A nanobody against the phage major tail protein

The starting design was a 125-residue nanobody (VHH) that sat with its CDR2 and CDR3 loops against the β-strands of its target, the phage major tail protein.

Target sequence: MAEERSEITPATAIKVTPTSGTVEKGKTTTLTVSFEPESATDKTFRAVSADPSTGTIAVKDMVITVTGVKAGKVSIPVISGNGQFATVAEVTVTEAGAAG

Starting nanobody: AVQLQASGGGFVQPGGSLRLSCAASGFTIYDKAIGWFRQAPGKEREFVSAILVILDYNYYADSVKGRFTISRDNSKNTVYLQMNSLRAEDTATYYCAAVDLRNIRIGRPESYAYWGQGTQVTVSS

Structure prediction before any mutation:
Amino acid sequence: MAEERSEITPATAIKVTPTSGTVEKGKTTTLTVSFEPESATDKTFRAVSADPSTGTIAVKDMVITVTGVKAGKVSIPVISGNGQFATVAEVTVTEAGAAG
Amino acid sequence: AVQLQASGGGFVQPGGSLRLSCAASGFTIYDKAIGWFRQAPGKEREFVSAILVILDYNYYADSVKGRFTISRDNSKNTVYLQMNSLRAEDTATYYCAAVDLRNIRIGRPESYAYWGQGTQVTVSS
Repeated sequence: MAEERSEITPATAIKVTPTSGTVEKGKTTTLTVSFEPESATDKTFRAVSADPSTGTIAVKDMVITVTGVKAGKVSIPVISGNGQFATVAEVTVTEAGAAG
Repeated sequence: AVQLQASGGGFVQPGGSLRLSCAASGFTIYDKAIGWFRQAPGKEREFVSAILVILDYNYYADSVKGRFTISRDNSKNTVYLQMNSLRAEDTATYYCAAVDLRNIRIGRPESYAYWGQGTQVTVSS
């Protein structure tokens, strides 16, 4: 039986920032997961790479590190631990040296 | 155009089973949330189940857990709801709905952007 506790603050949304980004092949960029309100008690979440052959991820705390593998676009969906909220970020992996 | 078509409803005795289908066209189900909702006469539309294919995540309302199973066939761009151990209170029009994964509350009908026509399920002895 679930009990309400005086220190529980329910989340109303999960966010990922930025919602789109770029990274060179072989380099990394980061996405930050947050909850609304910031005082939310349960901040657990899952994230997956929709295509690890384009970009892989690693999660530590509230940060998703995306490693570019192959030029292309990859979606990084994120779902709250209680399964009630989801969102997605898109990362474009560019060829190495695209800017120089 | 985006379209959803729910089908597979019918009349069944209590304890019986039905399988509903939600065929999608104009988009792929792979990167969407697909939800089932139901509405009985005189009642609010209520959440039944959802699938988020890319996350391999299935979500159920408490009232149907253990009795209903959501699944998909990506090659047919179709989601299914297997309904077992049906009860009189499961009688309703069943709707499927879809939305992009951006900023979604999975169990809330207001999160869903596209709605199909419903299919009637009647559970009666």

Residues are numbered sequentially along each chain, not by an antibody scheme. CDR3 ran alongside the target's Q84 to T87 much like an added strand, held by main-chain hydrogen bonds from the binder's L101, N103, I104 and I106, while its R105 lay against target F85. From CDR2, I54, L55 and Y57 covered a largely nonpolar patch made of the target's A50, P77, I79 and G83, and the binder's Y59 rested on target Q84.

All structures and binding changes here were computed, and none was measured at the bench. Each variant was made from the best design up to that point, the current lead, and compared with it.

1. N103G removed a CDR3 side chain that hydrogen-bonded to target T87, at a residue whose backbone bonded to target A86 and T87. Predicted engagement of the target intensified, and the variant became the current lead. Glycine kept the backbone bonds, and new ones appeared from binder Y57 to the main chain of target G83 and between the backbones of binder L101 and target V88. Glycine's conformational freedom probably let the loop settle better along the strand, outweighing the lost side-chain bond.

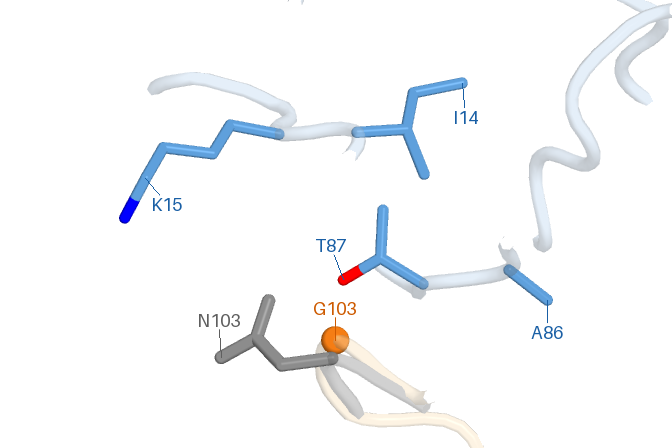
The binder's N103G mutation, with the old side chain in gray, the new residue in orange and target I14, K15, A86 and T87 in blue. Throughout, dashed lines are the polar contacts of just the one model drawn; the description keeps to bonds found in a majority of the models.

2. L55W replaced a CDR2 leucine that lay on target P77 and I79 and made a backbone hydrogen bond to target R46. By the model's reckoning, this variant was a far weaker binder than the current lead, and it was dropped. Tryptophan spread across target R46, A47, V48, P77 and I79, but the bond to R46 disappeared, as did that between binder Y57 and target G83. The fused rings may have been too broad to fit without displacing the loop.

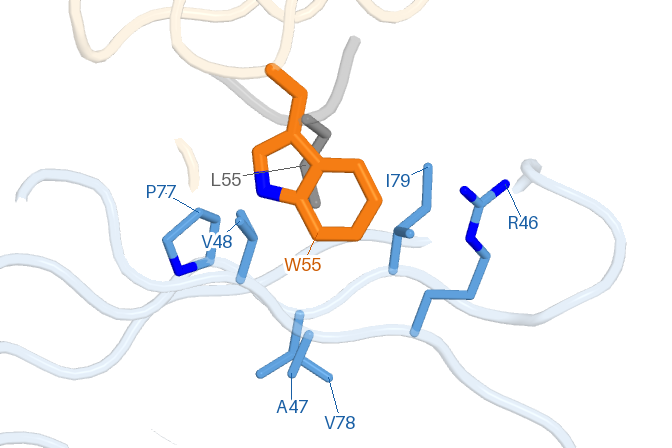
L55W beside target R46, V48, P77 and I79.

3. R102Q took the charge off a CDR3 residue that only grazed target A86, T87 and V88. With this mutation, the nanobody was expected to bind about as strongly as before, so arginine stayed. Glutamine leaned on target V88, while the backbone bond of binder L101 shifted from target V88 to T87. The charge apparently contributed little in this pose.

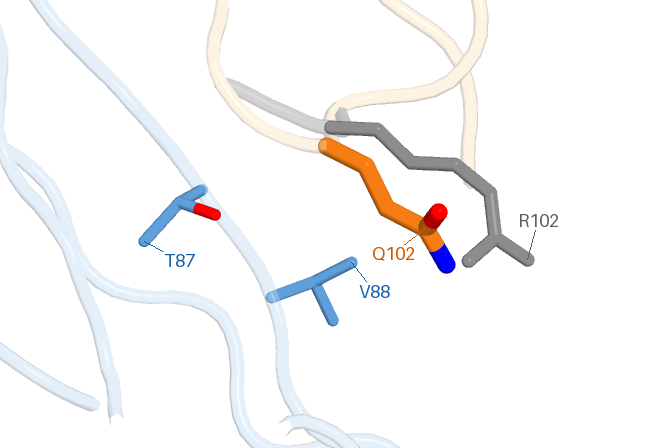
R102Q with target T87 and V88.

4. I106F put an aromatic ring in CDR3 where isoleucine rested on target Q84 and paired with its backbone. As far as predicted binding went, the mutation was strongly detrimental and was discarded. Phenylalanine kept the pairing and touched target G83, Q84 and A86, but the bonds from binder L55 to target R46 and from binder L101 to target V88 were lost. Making room for the ring seems to have disturbed both loops.

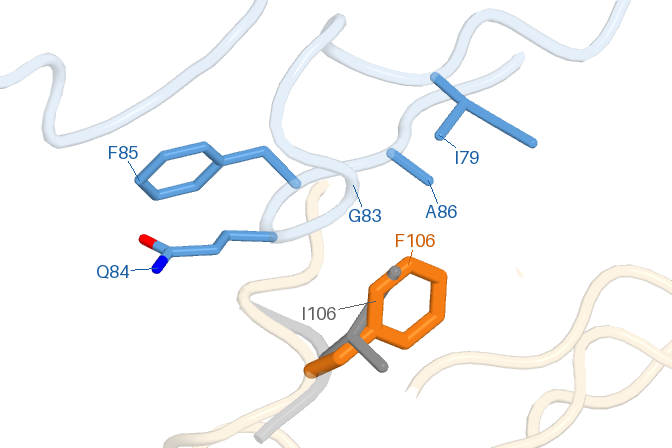
I106F near target G83, Q84 and A86.

5. L101R introduced a charge at the CDR3 leucine that lay against target V88 and bonded to its main chain. Modelled engagement waned sharply, and the current lead stood. The variant could not be placed reliably on the target, leaving no contacts to interpret. A long, charged side chain is plausibly a poor partner for a nonpolar valine.

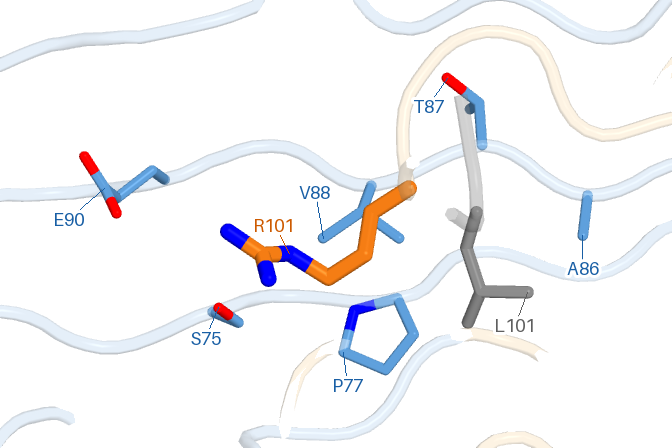
The site of L101R, with target P77, T87, V88 and E90.

6. Y57F removed the hydroxyl from a CDR2 tyrosine that covered target I79 and G83 and hydrogen-bonded to the G83 backbone. The variant was computed to be a weaker binder than the current lead and was not kept. The ring still touched the same residues, but the hydrogen bond was gone. With no other contact changing, that bond is the likeliest explanation.

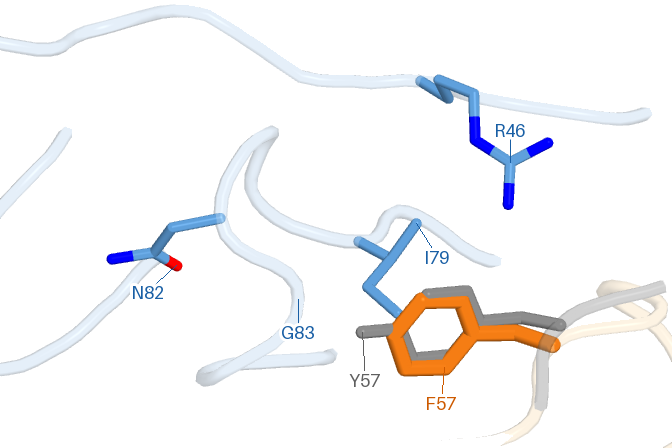
Y57F beside target I79, N82 and G83.

7. I104T placed a smaller, more polar residue in CDR3 where isoleucine met target A86 through both side-chain contact and backbone pairing. So mutated, the nanobody was predicted to bind much less strongly, and isoleucine was retained. Threonine preserved the pairing but lost the side-chain contact, and binder L101 lost its bond to target V88. Isoleucine's nonpolar cover over the alanine probably helped to seat the whole segment.

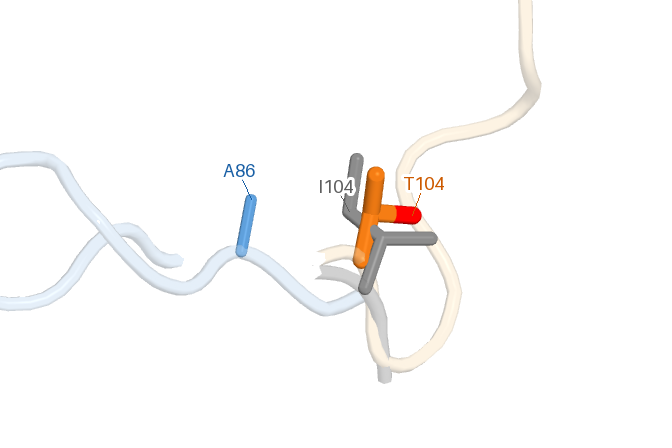
I104T with target A86.

8. I104F exchanged the same isoleucine over target A86 for a larger, aromatic residue. For predicted binding, this was highly detrimental, and the variant was set aside. Phenylalanine kept both the backbone bond and the contact with A86, so the contacts do not explain the loss. Taken with the threonine result, it suggests that shape mattered here as well as nonpolar character.

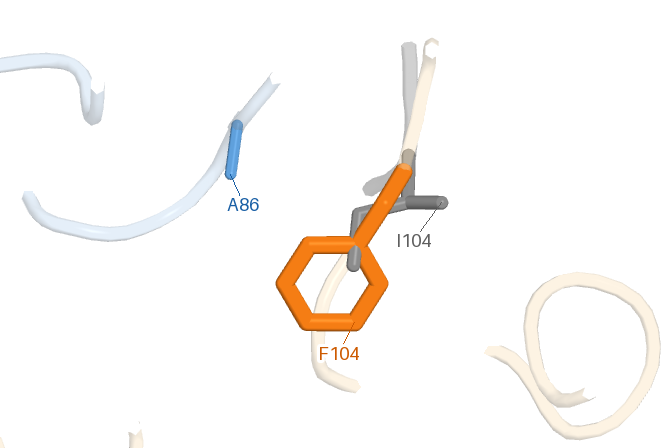
I104F with target A86.

9. L55Y put a phenol ring in place of the leucine that sat on target P77 and I79 and bonded through its backbone to target R46. Computed engagement fell steeply, leaving the current lead in place. No dependable arrangement of the complex emerged. One possible reason is that tyrosine pushed a polar hydroxyl into a mostly nonpolar patch that offered it neither room nor a partner.

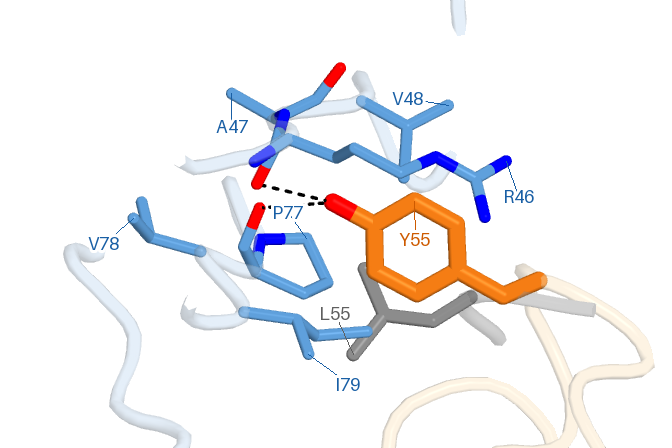
The site of L55Y, with target R46, V48, P77 and I79.

10. I106R gave a long, charged side chain to the CDR3 position that touched target Q84 and paired with its backbone. The model rated this variant a far weaker binder than the current lead, and it was rejected. Its position on the target was too uncertain to read contacts from. Since phenylalanine also fared badly, a compact aliphatic residue appears to suit this site.

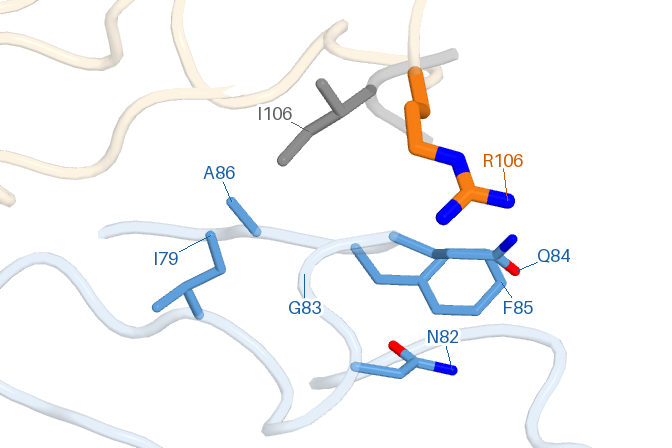
The site of I106R, with target I79, G83, Q84 and A86.

11. I54V trimmed one carbon from the CDR2 residue lying on target A50 and P77. With this change, the nanobody was expected to bind more strongly, and I54V/N103G became the current lead. Valine touched the same target residues, so the contacts leave the gain unexplained. The shorter side chain may simply have fitted more comfortably against alanine and proline.

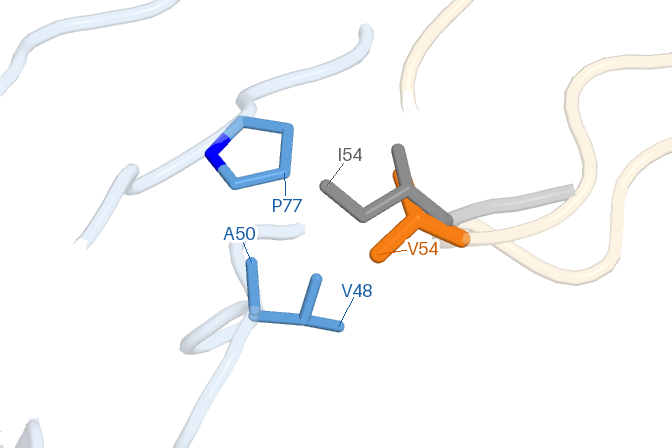
I54V beside target V48, A50 and P77.

12. R105K swapped one basic residue for another where CDR3 lay against target F85. As far as modelled binding went, the mutation was about neutral, and it was not carried forward. Lysine maintained the F85 contact, and Y30 in the binder's CDR1 came to touch target A50. Both side chains offer a long aliphatic stem and a positive tip, which may serve equally well beside an aromatic ring.

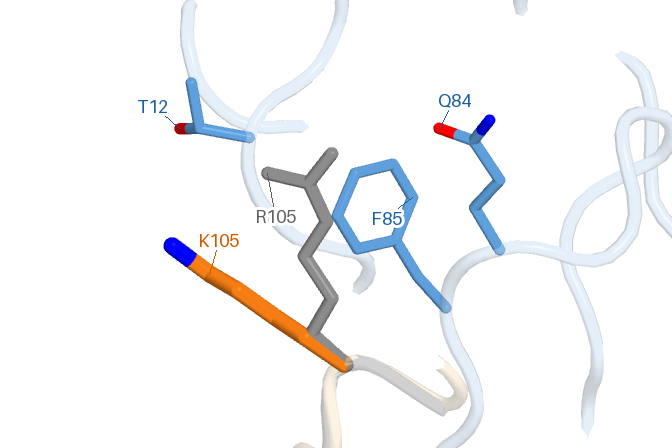
R105K with target T12, Q84 and F85.

13. Y57M substituted a flexible thioether for the tyrosine that lay over target I79 and G83 and bonded to the G83 backbone. Predicted engagement weakened greatly, so tyrosine stayed. The model found no trustworthy placement for this variant. Methionine lacks both ring and hydroxyl, and its larger penalty than phenylalanine's suggests that the flat ring had value of its own.

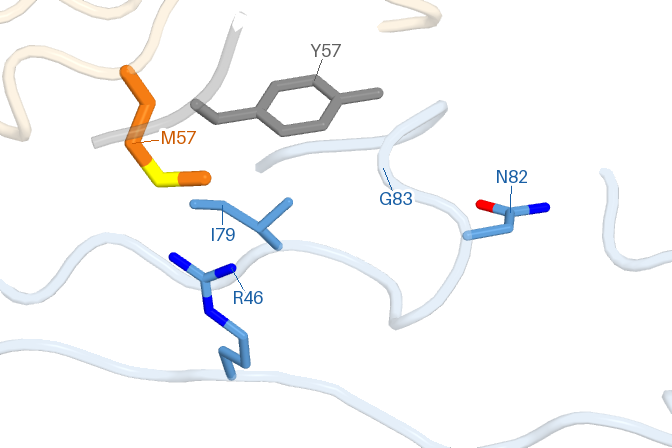
The site of Y57M, with target R46, I79 and G83.

14. L55Y was tried again, now on I54V/N103G, where the leucine touched target V48 as well as P77 and I79 and still bonded to target R46. By the model's reckoning, the variant bound far more weakly than the current lead, and it was dropped. Once more, the complex could not be modelled with confidence. Shortening the neighbouring side chain evidently did not help, perhaps because the hydroxyl still had nowhere to go.

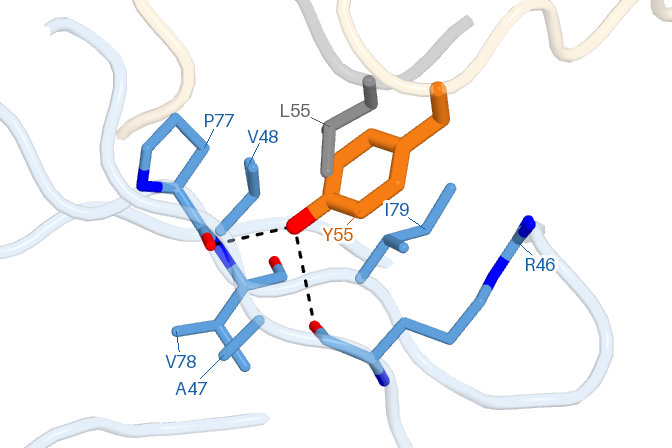
The site of L55Y, with target R46, A47, V48, P77 and I79.

15. L101N put a polar amide of roughly leucine's size at the position that touched target V88 and paired with its backbone. Carrying this mutation, the nanobody was predicted to bind much less strongly, and leucine was kept. There was no reliable bound structure to inspect. With asparagine and arginine both failing despite their different sizes, the loss of nonpolar contact is the simplest inference.

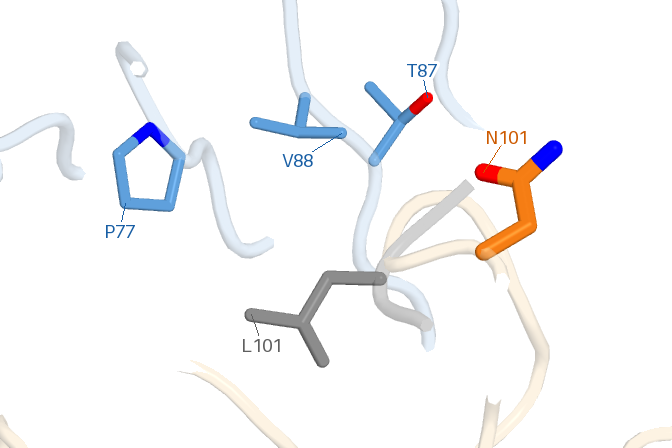
The L101N variant laid onto the earlier design's pose, with target P77, T87 and V88.

16. Y59K replaced a CDR2 tyrosine that by then only brushed target Q84. In terms of predicted binding, the mutation was beneficial, and I54V/Y59K/N103G became the current lead. Lysine formed a hydrogen bond to the backbone of target G83. Its flexible chain probably brought the amino group to a carbonyl that the rigid tyrosine had not engaged.

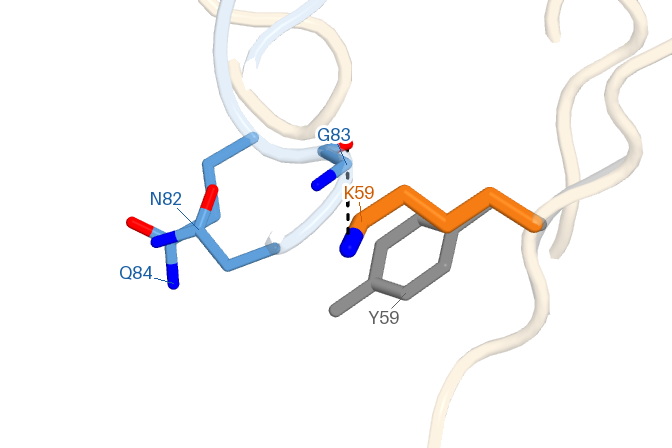
Y59K beside target N82, G83 and Q84.

17. L55F placed a plain phenyl ring where leucine covered target V48, P77 and I79 and made its backbone bond to target R46. Computed engagement persisted essentially unchanged, and leucine remained. Phenylalanine kept those interactions and added contact with target R46 and V78, while binder L101 lost its side-chain contact with target V88. An aromatic ring was therefore tolerable, at least in this background, which points to tyrosine's hydroxyl and tryptophan's breadth as the likely earlier problems.

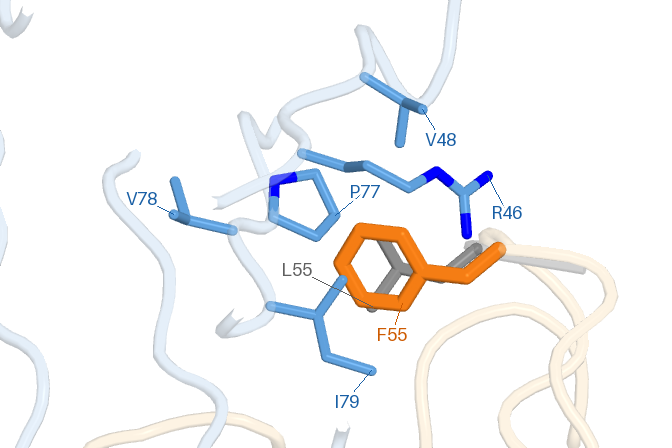
L55F with target R46, V48, P77, V78 and I79.

The best design overall was I54V/Y59K/N103G, which had a confidently modelled interface and was predicted to bind far better than the starting nanobody.

Final nanobody: AVQLQASGGGFVQPGGSLRLSCAASGFTIYDKAIGWFRQAPGKEREFVSAILVVLDYNKYADSVKGRFTISRDNSKNTVYLQMNSLRAEDTATYYCAAVDLRGIRIGRPESYAYWGQGTQVTVSS

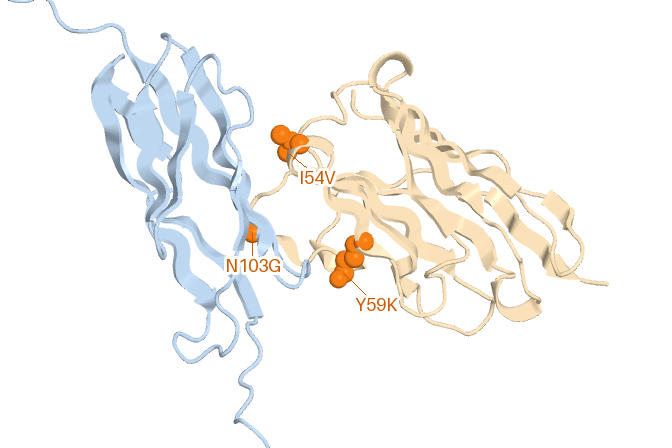
The whole final complex, with the target in pale blue, the binder in pale orange and the changes I54V/Y59K/N103G as orange spheres.

The predictions favor a binder that pairs its CDR3 backbone with the target strand at Q84, A86 and V88 and supports that pairing with aliphatic side chains. In the final model, binder L101 lay on target V88, binder I104 on target A86, and binder I106 on target I79 and Q84. Within that loop, glycine was preferred to asparagine at 103, and either arginine or lysine served at 105 against target F85. Binder R102 ended in a salt bridge with target E90, although glutamine had done about as well in an earlier lead without that bridge.

In CDR2, the predictions favor valine at 54 against target A50 and P77, and leucine or phenylalanine at 55 over target V48, P77 and I79. They also favor hydrogen-bond donors for the backbone of target G83, supplied by tyrosine at binder position 57 and lysine at 59. The binder's Y30 added a bond to the backbone of target A50 but was never varied.

The substitutions to avoid in the binder, by these predictions, are polar or charged residues at 101, 104 and 106, phenylalanine at 104 or 106, tyrosine or tryptophan at 55, and loss of the hydroxyl or ring at 57. Larger side chains that touched more of the target brought no predicted gain, and they did badly where backbone hydrogen bonds were lost in the exchange.